# Mutating a minibinder against a LysR-type helix-turn-helix protein

The target is an HTH lysR-type domain-containing protein from Thermofilaceae.

Target sequence: MVKISARTKLWLTANGKPLIGEGGYLLLKKIEEKGSLVKAAEELGVSYSFAWRYLQRVEKLLGKKVVESHRGGGERGGTSLTPEGRLLVQLYERARKLVERSIEEFVKGAPEL

Starting binder sequence: MNKQEAADIIIDAFDQVHGIPDPDERRRIKRLLRELGDRIFDAPESASFDRLRRDMKDLVRERLRKVDRKDRDARRLLRELLDGLD

The predicted pose of the binder on its target:
């Protein structure tokens, strides 16, 4: 007996161009959790340069900052999400939930083979 | 093709790698993406881009040869990455 299911891939677009997919979503989430681009990149297994370039591409396509760096006494390397960056995370999560619900409905109607 | 276009190809692969079901292959491809990124994002301006691109394609081909034929998601990602670097 074989159960049929489905998988999807999700990314947000800006003006028809890919803005963030799962990797970018995870990067923004990890930045929010760690307060550090360096630590977020490390946790995701990419270099700091890679993560920084990723975010630069997002900001260029969006025309807005999604992260901001903090410099001060003891906060070297601190990074947080801007309101726009937090919005992207929320939008990705919302879209993912909608897609997941649609897949669940499909699977409930799928015959077993 | 230019350096920015190659960087975009690597970035797009990062967005897709987390969908690979096999955690070991996911880890290996993430390591590959890290190495490709190091080559393209941190290369000196004097470096020949054609040589960098060729070296990057060779690394992707090497990974593709080792991926289990049953891992269709990983193989597709690597083929797309290779085609994008052409």
């Amino acid at each position: 007996m074989v159960k049929i299911s489905a998988r999807t891939k999700l990314w947000l677009t800006a003006n028809g161009k890919p803005l963030i997919g799962e990797g970018g979503y995870l990067l923004l989430k990890k930045i929010e959790e760690k307060g550090s681009l360096v630590k977020a990149a490390e946790e995701l297994g990419v270099s700091y340069s890679f993560a920084w370039r990723y975010l630069q591409r997002v900001e260029k396509l969006l025309g807005k900052k999604v992260v901001e760096s903090h410099r001060g006494g003891g906060e070297r390397g601190g990074t947080s999400l801007t309101p726009e960056g937090r919005l992207l995370v929320q939008l990705y999560e919302r879209a993912r939930k909608l897609v997941e619900r649609s897949i669940e409905e499909f699977v409930k109607g799928a015959p077993e083979l | 093709m230019n350096k920015q276009e190659a960087a975009d190809i690597i970035i797009d692969a990062f967005d897709q790698v987390h969908g690979i079901p096999d955690p070991d292959e996911r880890r290996r491809i993430k390591r590959l993406l890290r190495e490709l990124g190091d080559r393209i994002f941190d290369a000196p301006e004097s470096a020949s881009f054609d040589r960098l691109r060729r070296d990057m394609k060779d690394l992707v081909r090497e990974r593709l040869r080792k991926v289990d034929r049953k891992d269709r998601d990983a193989r597709r990602l690597l083929r797309e990455l290779l085609d994008g670097l052409d």

All structures and binding effects described here come from computation rather than experiment.

## Helices 1 and 2 and the loop between them

In round 1, K30→M in the binder's helix 2 is predicted to strengthen binding greatly. The lysine donates a hydrogen bond to the backbone of target L44, whereas the methionine only grazes target L44, G45 and V46. These light contacts hardly explain so large a gain, though an uncharged chain may be easier to place beside this largely nonpolar loop. M30 is carried forward.

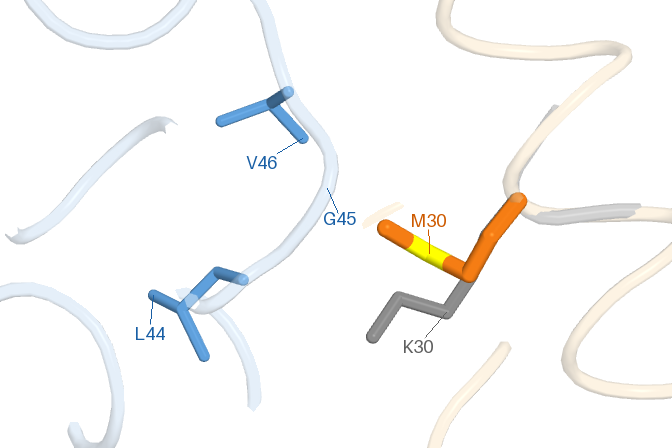
K30→M beside target L44, G45 and V46, with the old side chain gray, the new one orange and target residues blue. Throughout, dashed lines are the polar contacts of just the one model drawn; the discussion ignores those that don't recur across predictions.

Round 2 pairs I10→Y in helix 1 with P21→D in the following loop, and predicted affinity falls sharply. Both isoleucine and tyrosine rest against target F50. The aspartate turns a faint contact with target R7 into a salt bridge, and binder G19 gains a backbone hydrogen bond to that arginine, but binder D12 loses its salt bridge to target R57. Tyrosine's bulk may disturb the seating of helix 1, although the two mutations are not tested apart. Neither is kept.

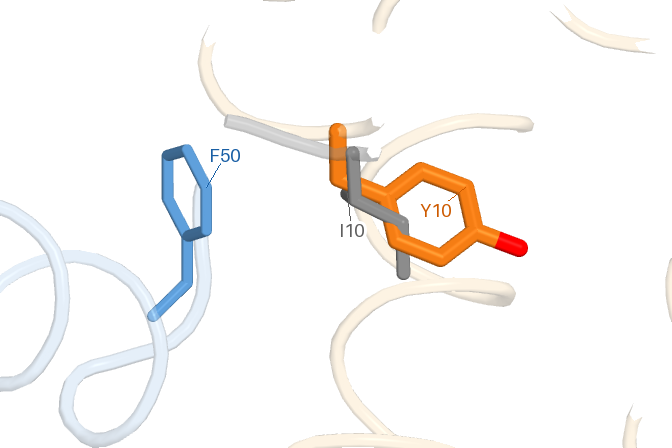
I10→Y next to target F50.

F14→Y and M30→E, in round 3, are predicted to diminish binding severely. Binder F14 lies against target G23, V46, F50 and Y54, while the tyrosine reaches only G45 and V46, and the glutamate makes no lasting contact. The binder shifts, and its D8 loses a salt bridge to target R57. Either a hydroxyl in a nonpolar site or a charge beside the target loop could be responsible, and both are discarded.

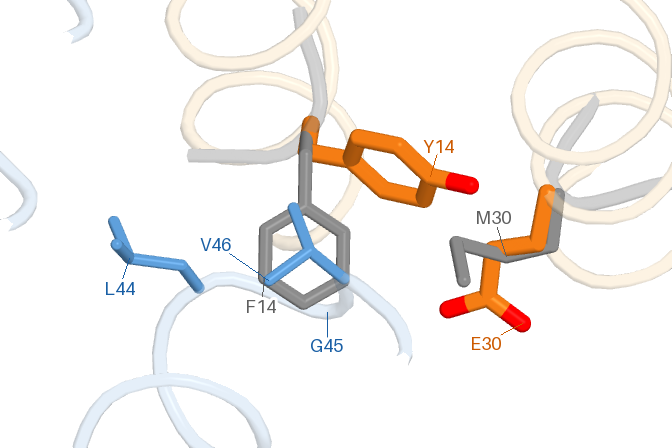
F14→Y and M30→E near target L44, G45 and V46, with the old binder laid onto the new pose.

Round 4 combines Q4→E, I11→F and R34→K, which together are predicted to boost binding. The phenylalanine meets the same target residues as the isoleucine (F50, R53, Y54 and R57), and its broad ring plausibly fits better among their aromatic and guanidinium groups. Binder E4 comes just within reach of target K60, and binder K34 settles against target V46, where the arginine made only light contact. Binder D15 also gains a main-chain hydrogen bond with target E22 and a salt bridge to target R57. No single mutation can be credited, and all three enter the best design so far.

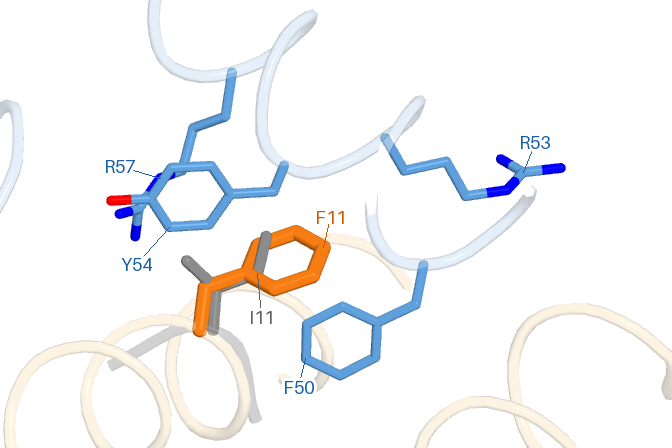
I11→F among target F50, R53, Y54 and R57.

## The rim and core around helix 1

With P21→E in round 5, predicted affinity is essentially unchanged. The glutamate forms a salt bridge with target R7, which the proline only brushes, and binder G19 again hydrogen-bonds to that arginine. An exposed ion pair competes with water, which may explain why it adds so little. P21 stays.

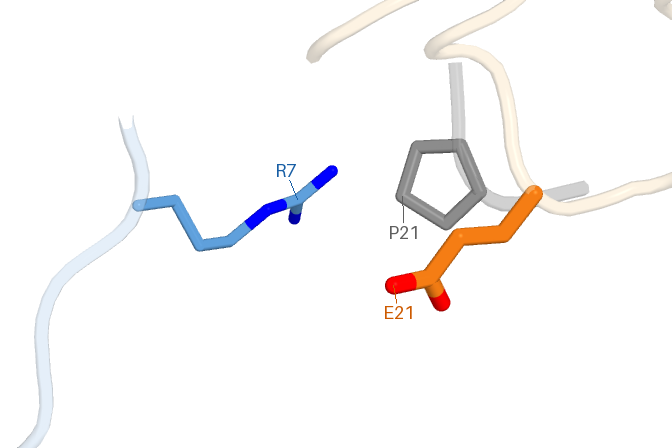
P21→E beside target R7.

Round 6 introduces F11→K, F14→L and Q16→R, and the set is predicted to weaken binding greatly. No reliable bound arrangement emerges, so the new contacts are unknown. The mutations remove both rings that helix 1 places against target F50 and Y54, and replace a glutamine that hydrogen-bonds to target K9. They also likely put positive charges near target R53, R57 and K9. The individual costs cannot be separated, and the set is dropped.

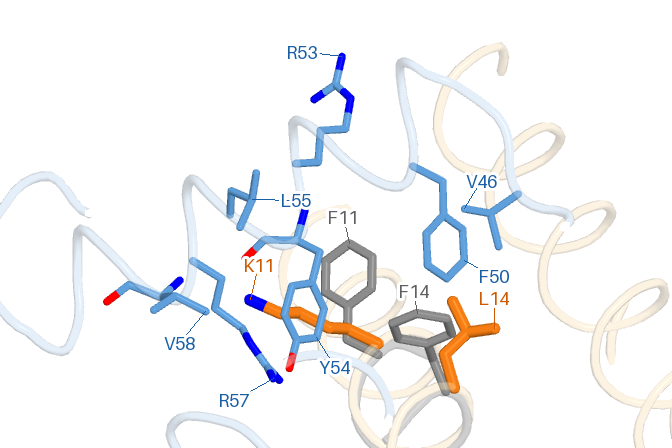
F14→L and F11→K laid onto the earlier pose, with target V46, F50, R53, Y54, L55, R57 and V58.

E4→D, in round 7, is predicted to leave binding about the same. The shorter acid gives up the glutamate's marginal contact with target K60, suggesting that this contact contributes little. E4 is retained.

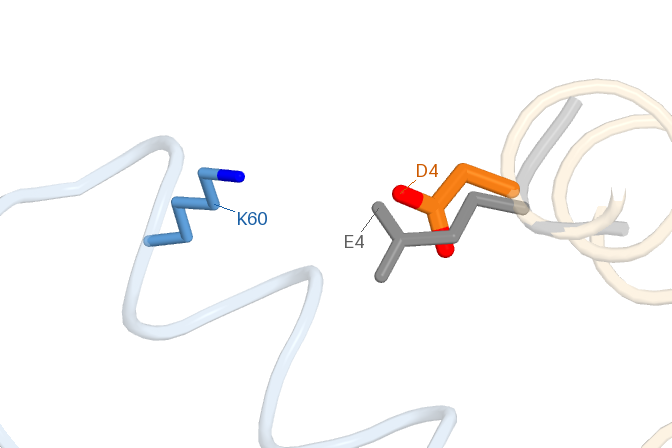
E4→D near target K60.

Predicted affinity holds steady in round 8, which combines P21→E, R39→K and D50→E. Binder E21 lies against target R7 and again forms a salt bridge with it, while binder D42 picks up a hydrogen bond to target S49. Binder positions 39 and 50 have no persistent target contact before or after their conservative swaps. As in round 5, extra polar contacts bring no clear benefit, and nothing is carried forward.

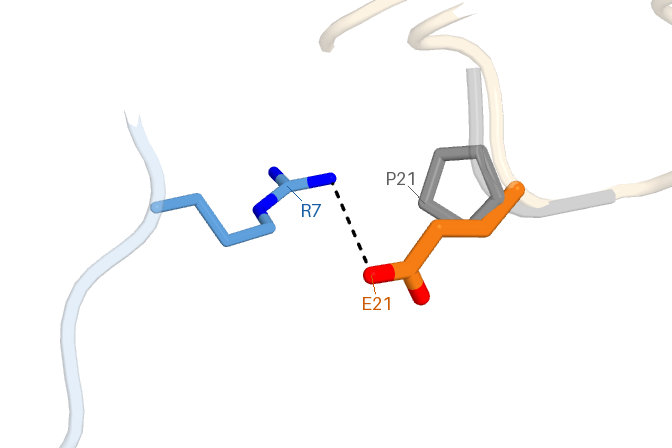
P21→E with target R7.

In round 9, F14→T, H18→F and F41→H are predicted to diminish binding drastically. The variant cannot be placed on the target with confidence. In the best design so far, binder F14 and F41 both contact target F50, with F41 also meeting target R53, and binder H18 lies against target E22 and L26. Smaller, more polar residues at 14 and 41 probably erode the nonpolar core, and the effect of F18 cannot be read separately. None is adopted.

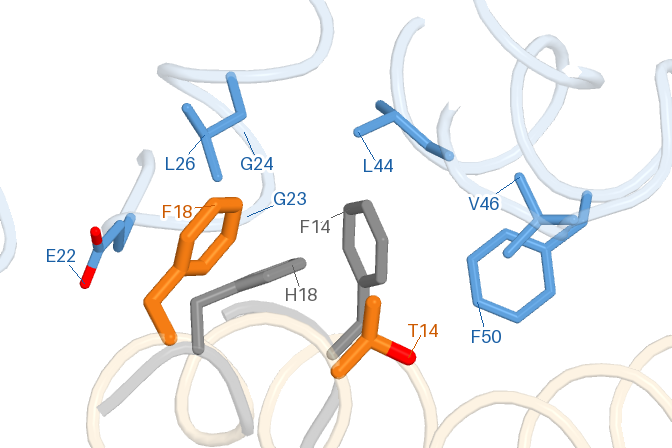
H18→F and F14→T laid onto the earlier pose, with target E22, G23, G24, L26, L44, V46 and F50.

Round 10 tests F14→M alone, and predicted affinity falls steeply. Here too the modelled complex is too uncertain to assign contacts. Methionine is nonpolar and fairly large, so hydrophobicity alone appears insufficient. The site between target G23, V46, F50 and Y54 seems to need a flat, rigid ring, and round 3 hints that the ring should carry no hydroxyl. F14 stays.

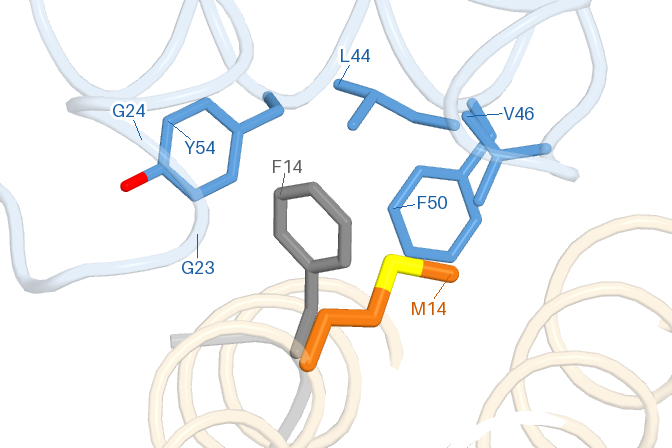
F14→M laid onto the earlier pose, with target G23, G24, L44, V46, F50 and Y54.

## The target's glycine-rich turn

D15→E and L33→F, in round 11, are predicted to weaken binding. Binder D15 hydrogen-bonds to the backbone of target G21, G23 and G24 and to target Y54. This suits a carboxylate, because the start of a helix exposes unpaired backbone NH groups. The glutamate keeps these bonds and reaches target W11, but lacks the aspartate's main-chain hydrogen bonds to target E22 and G23 and its salt bridge to target R57. Binder D12 also loses R57.

The phenylalanine at binder position 33 only skims target F50, as the leucine does. Binder M30 sits closer to target G45 and V46, and binder K34 moves from target V46 to S47. The longer acid may hold helix 1 slightly out of place, but its effect is not isolated. Both mutations are set aside.

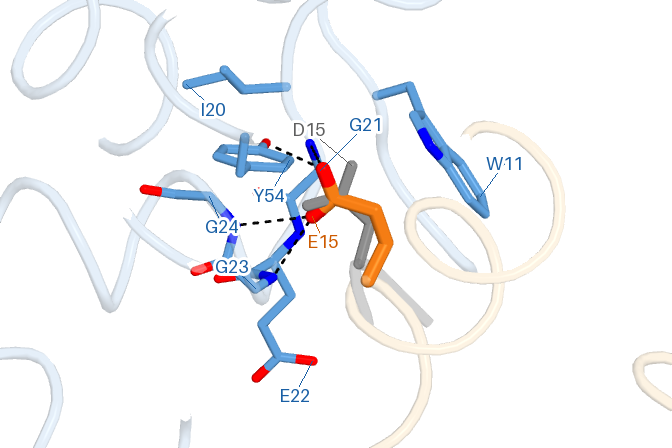
D15→E with target W11, I20, G21, E22, G23, G24 and Y54.

Round 12 brings I10→Y, D15→Y and E80→D, and is predicted to diminish binding strongly. No dependable binding mode results. A tyrosine at binder position 15 is unlikely to reproduce the aspartate's hydrogen bonds and may crowd the turn. I10→Y, beside target F50, was also part of the large predicted loss in round 2, whereas binder E80 has only a slight contact with target K9 to lose. The tyrosines are the likelier causes, and all three mutations are discarded.

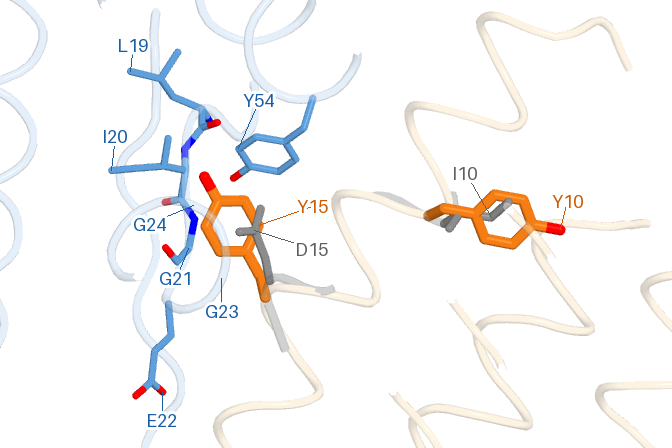
D15→Y and I10→Y laid onto the earlier pose, with target L19, I20, G21, E22, G23, G24 and Y54.

## The face around target F50 and its flanks

Predicted affinity falls with F11→H in round 13. The histidine still contacts target F50, R53 and Y54 and adds a hydrogen bond to the F50 backbone, but no longer lies against target R57. Elsewhere, binder D42 gains a hydrogen bond to target S49, binder K34 leaves target V46, and binder R76 approaches the like-charged target K9. The new hydrogen bonds apparently do not make up for a smaller, more polar ring. F11 is retained.

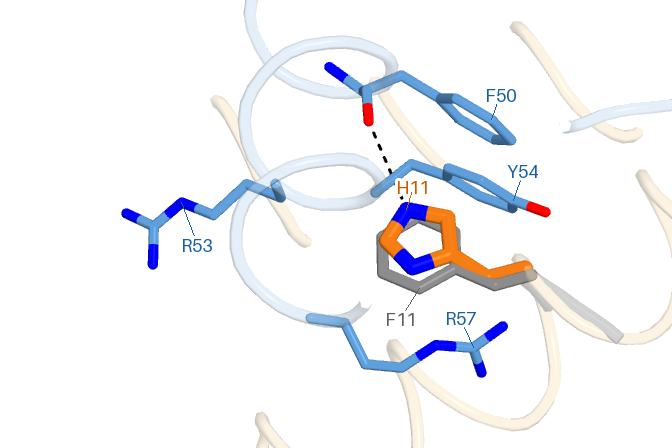
F11→H among target F50, R53, Y54 and R57.

In round 14, E80→Q in helix 4 is predicted to have no appreciable effect on binding. The glutamate's faint contact with target K9 disappears, so this charge seems to matter little. The best design so far keeps E80.

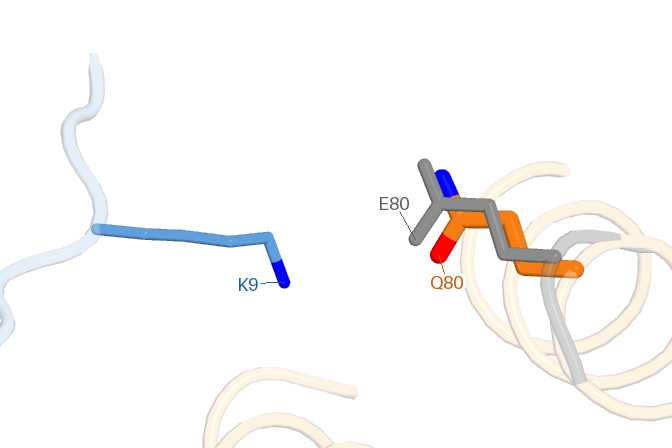
E80→Q near target K9.

F41→Y, in round 15, is predicted to weaken binding. The phenylalanine rests against both target F50 and R53, but the tyrosine keeps only R53, and binder K34 loses its contact with target V46. The hydroxyl may draw the ring away from F50, either for lack of room or to reach water. F41 stays.

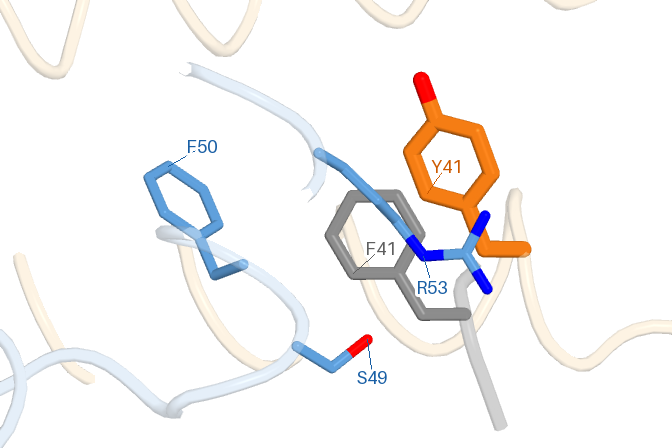
F41→Y beside target S49, F50 and R53.

Round 16 combines F14→S, H18→T and F41→D, and predicted affinity falls heavily. The variant has no trustworthy position on the target. Small polar side chains replace the two phenylalanines contacting target F50 and the histidine contacting target E22 and L26. The result agrees with the single mutations at binder positions 14 and 41, but reveals little about position 18. None is kept.

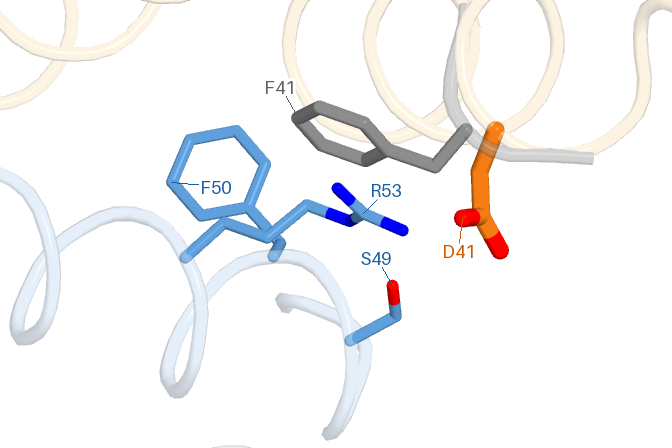
F41→D laid onto the earlier pose, with target S49, F50 and R53.

I10→L and H18→P, in round 17, are predicted to boost binding. The leucine keeps the isoleucine's contact with target F50. The proline, at the end of helix 1, retains the histidine's contacts with target E22 and L26 and adds target G23. Binder F14 now reaches target L27, binder M30 closes on target G45, and binder L33 rests against target F50, although the side chain of binder D15 loses its hydrogen bond to target G23. A compact proline and a reshaped aliphatic side chain may let the binder sit more snugly, but their shares are unresolved. Both are carried forward.

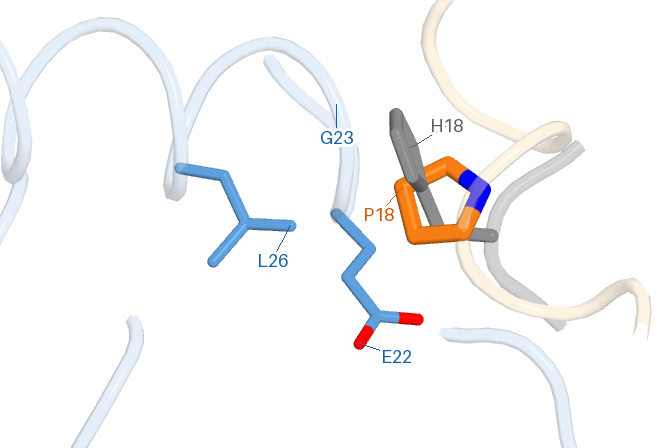
H18→P beside target E22, G23 and L26.

## The resulting interface

The round 17 design is the best overall. It carries Q4→E, I10→L, I11→F, H18→P, K30→M and R34→K, has a confidently modelled interface, and is predicted to bind far more strongly than the starting binder.

Final binder sequence: MNKEEAADILFDAFDQVPGIPDPDERRRIMRLLKELGDRIFDAPESASFDRLRRDMKDLVRERLRKVDRKDRDARRLLRELLDGLD

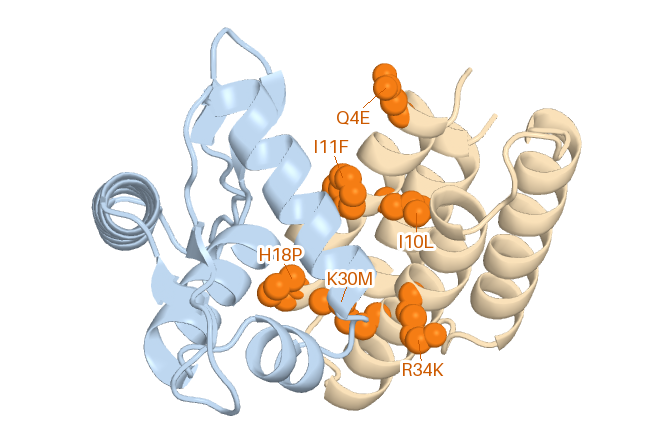
The final complex, with the target pale blue, the binder pale orange and side chains that differ from the start as orange spheres.

The predictions favor a nonpolar cluster around target F50 and Y54, with phenylalanines at binder positions 11, 14 and 41 and aliphatic residues at 10 and 33. They also favor a short acid at binder position 15 to meet the backbone of target G21 to G24, and an uncharged methionine at 30 beside target G45 and V46. Proline at 18 suits the modelled surface by target E22 and L26, at least alongside L10. Binder D8 and D12 pair with target R57, and several variants with lower predicted affinity lose one of these bridges.

The predictions argue against replacing F14, even with methionine, and against more polar rings at binder positions 11 and 41. Larger residues at 10 and 15 also appear unfavorable, though they are tested only in combination. Adjusting rim contacts with target R7, K9 or K60 makes little predicted difference, so the fit of the nonpolar core deserves attention first.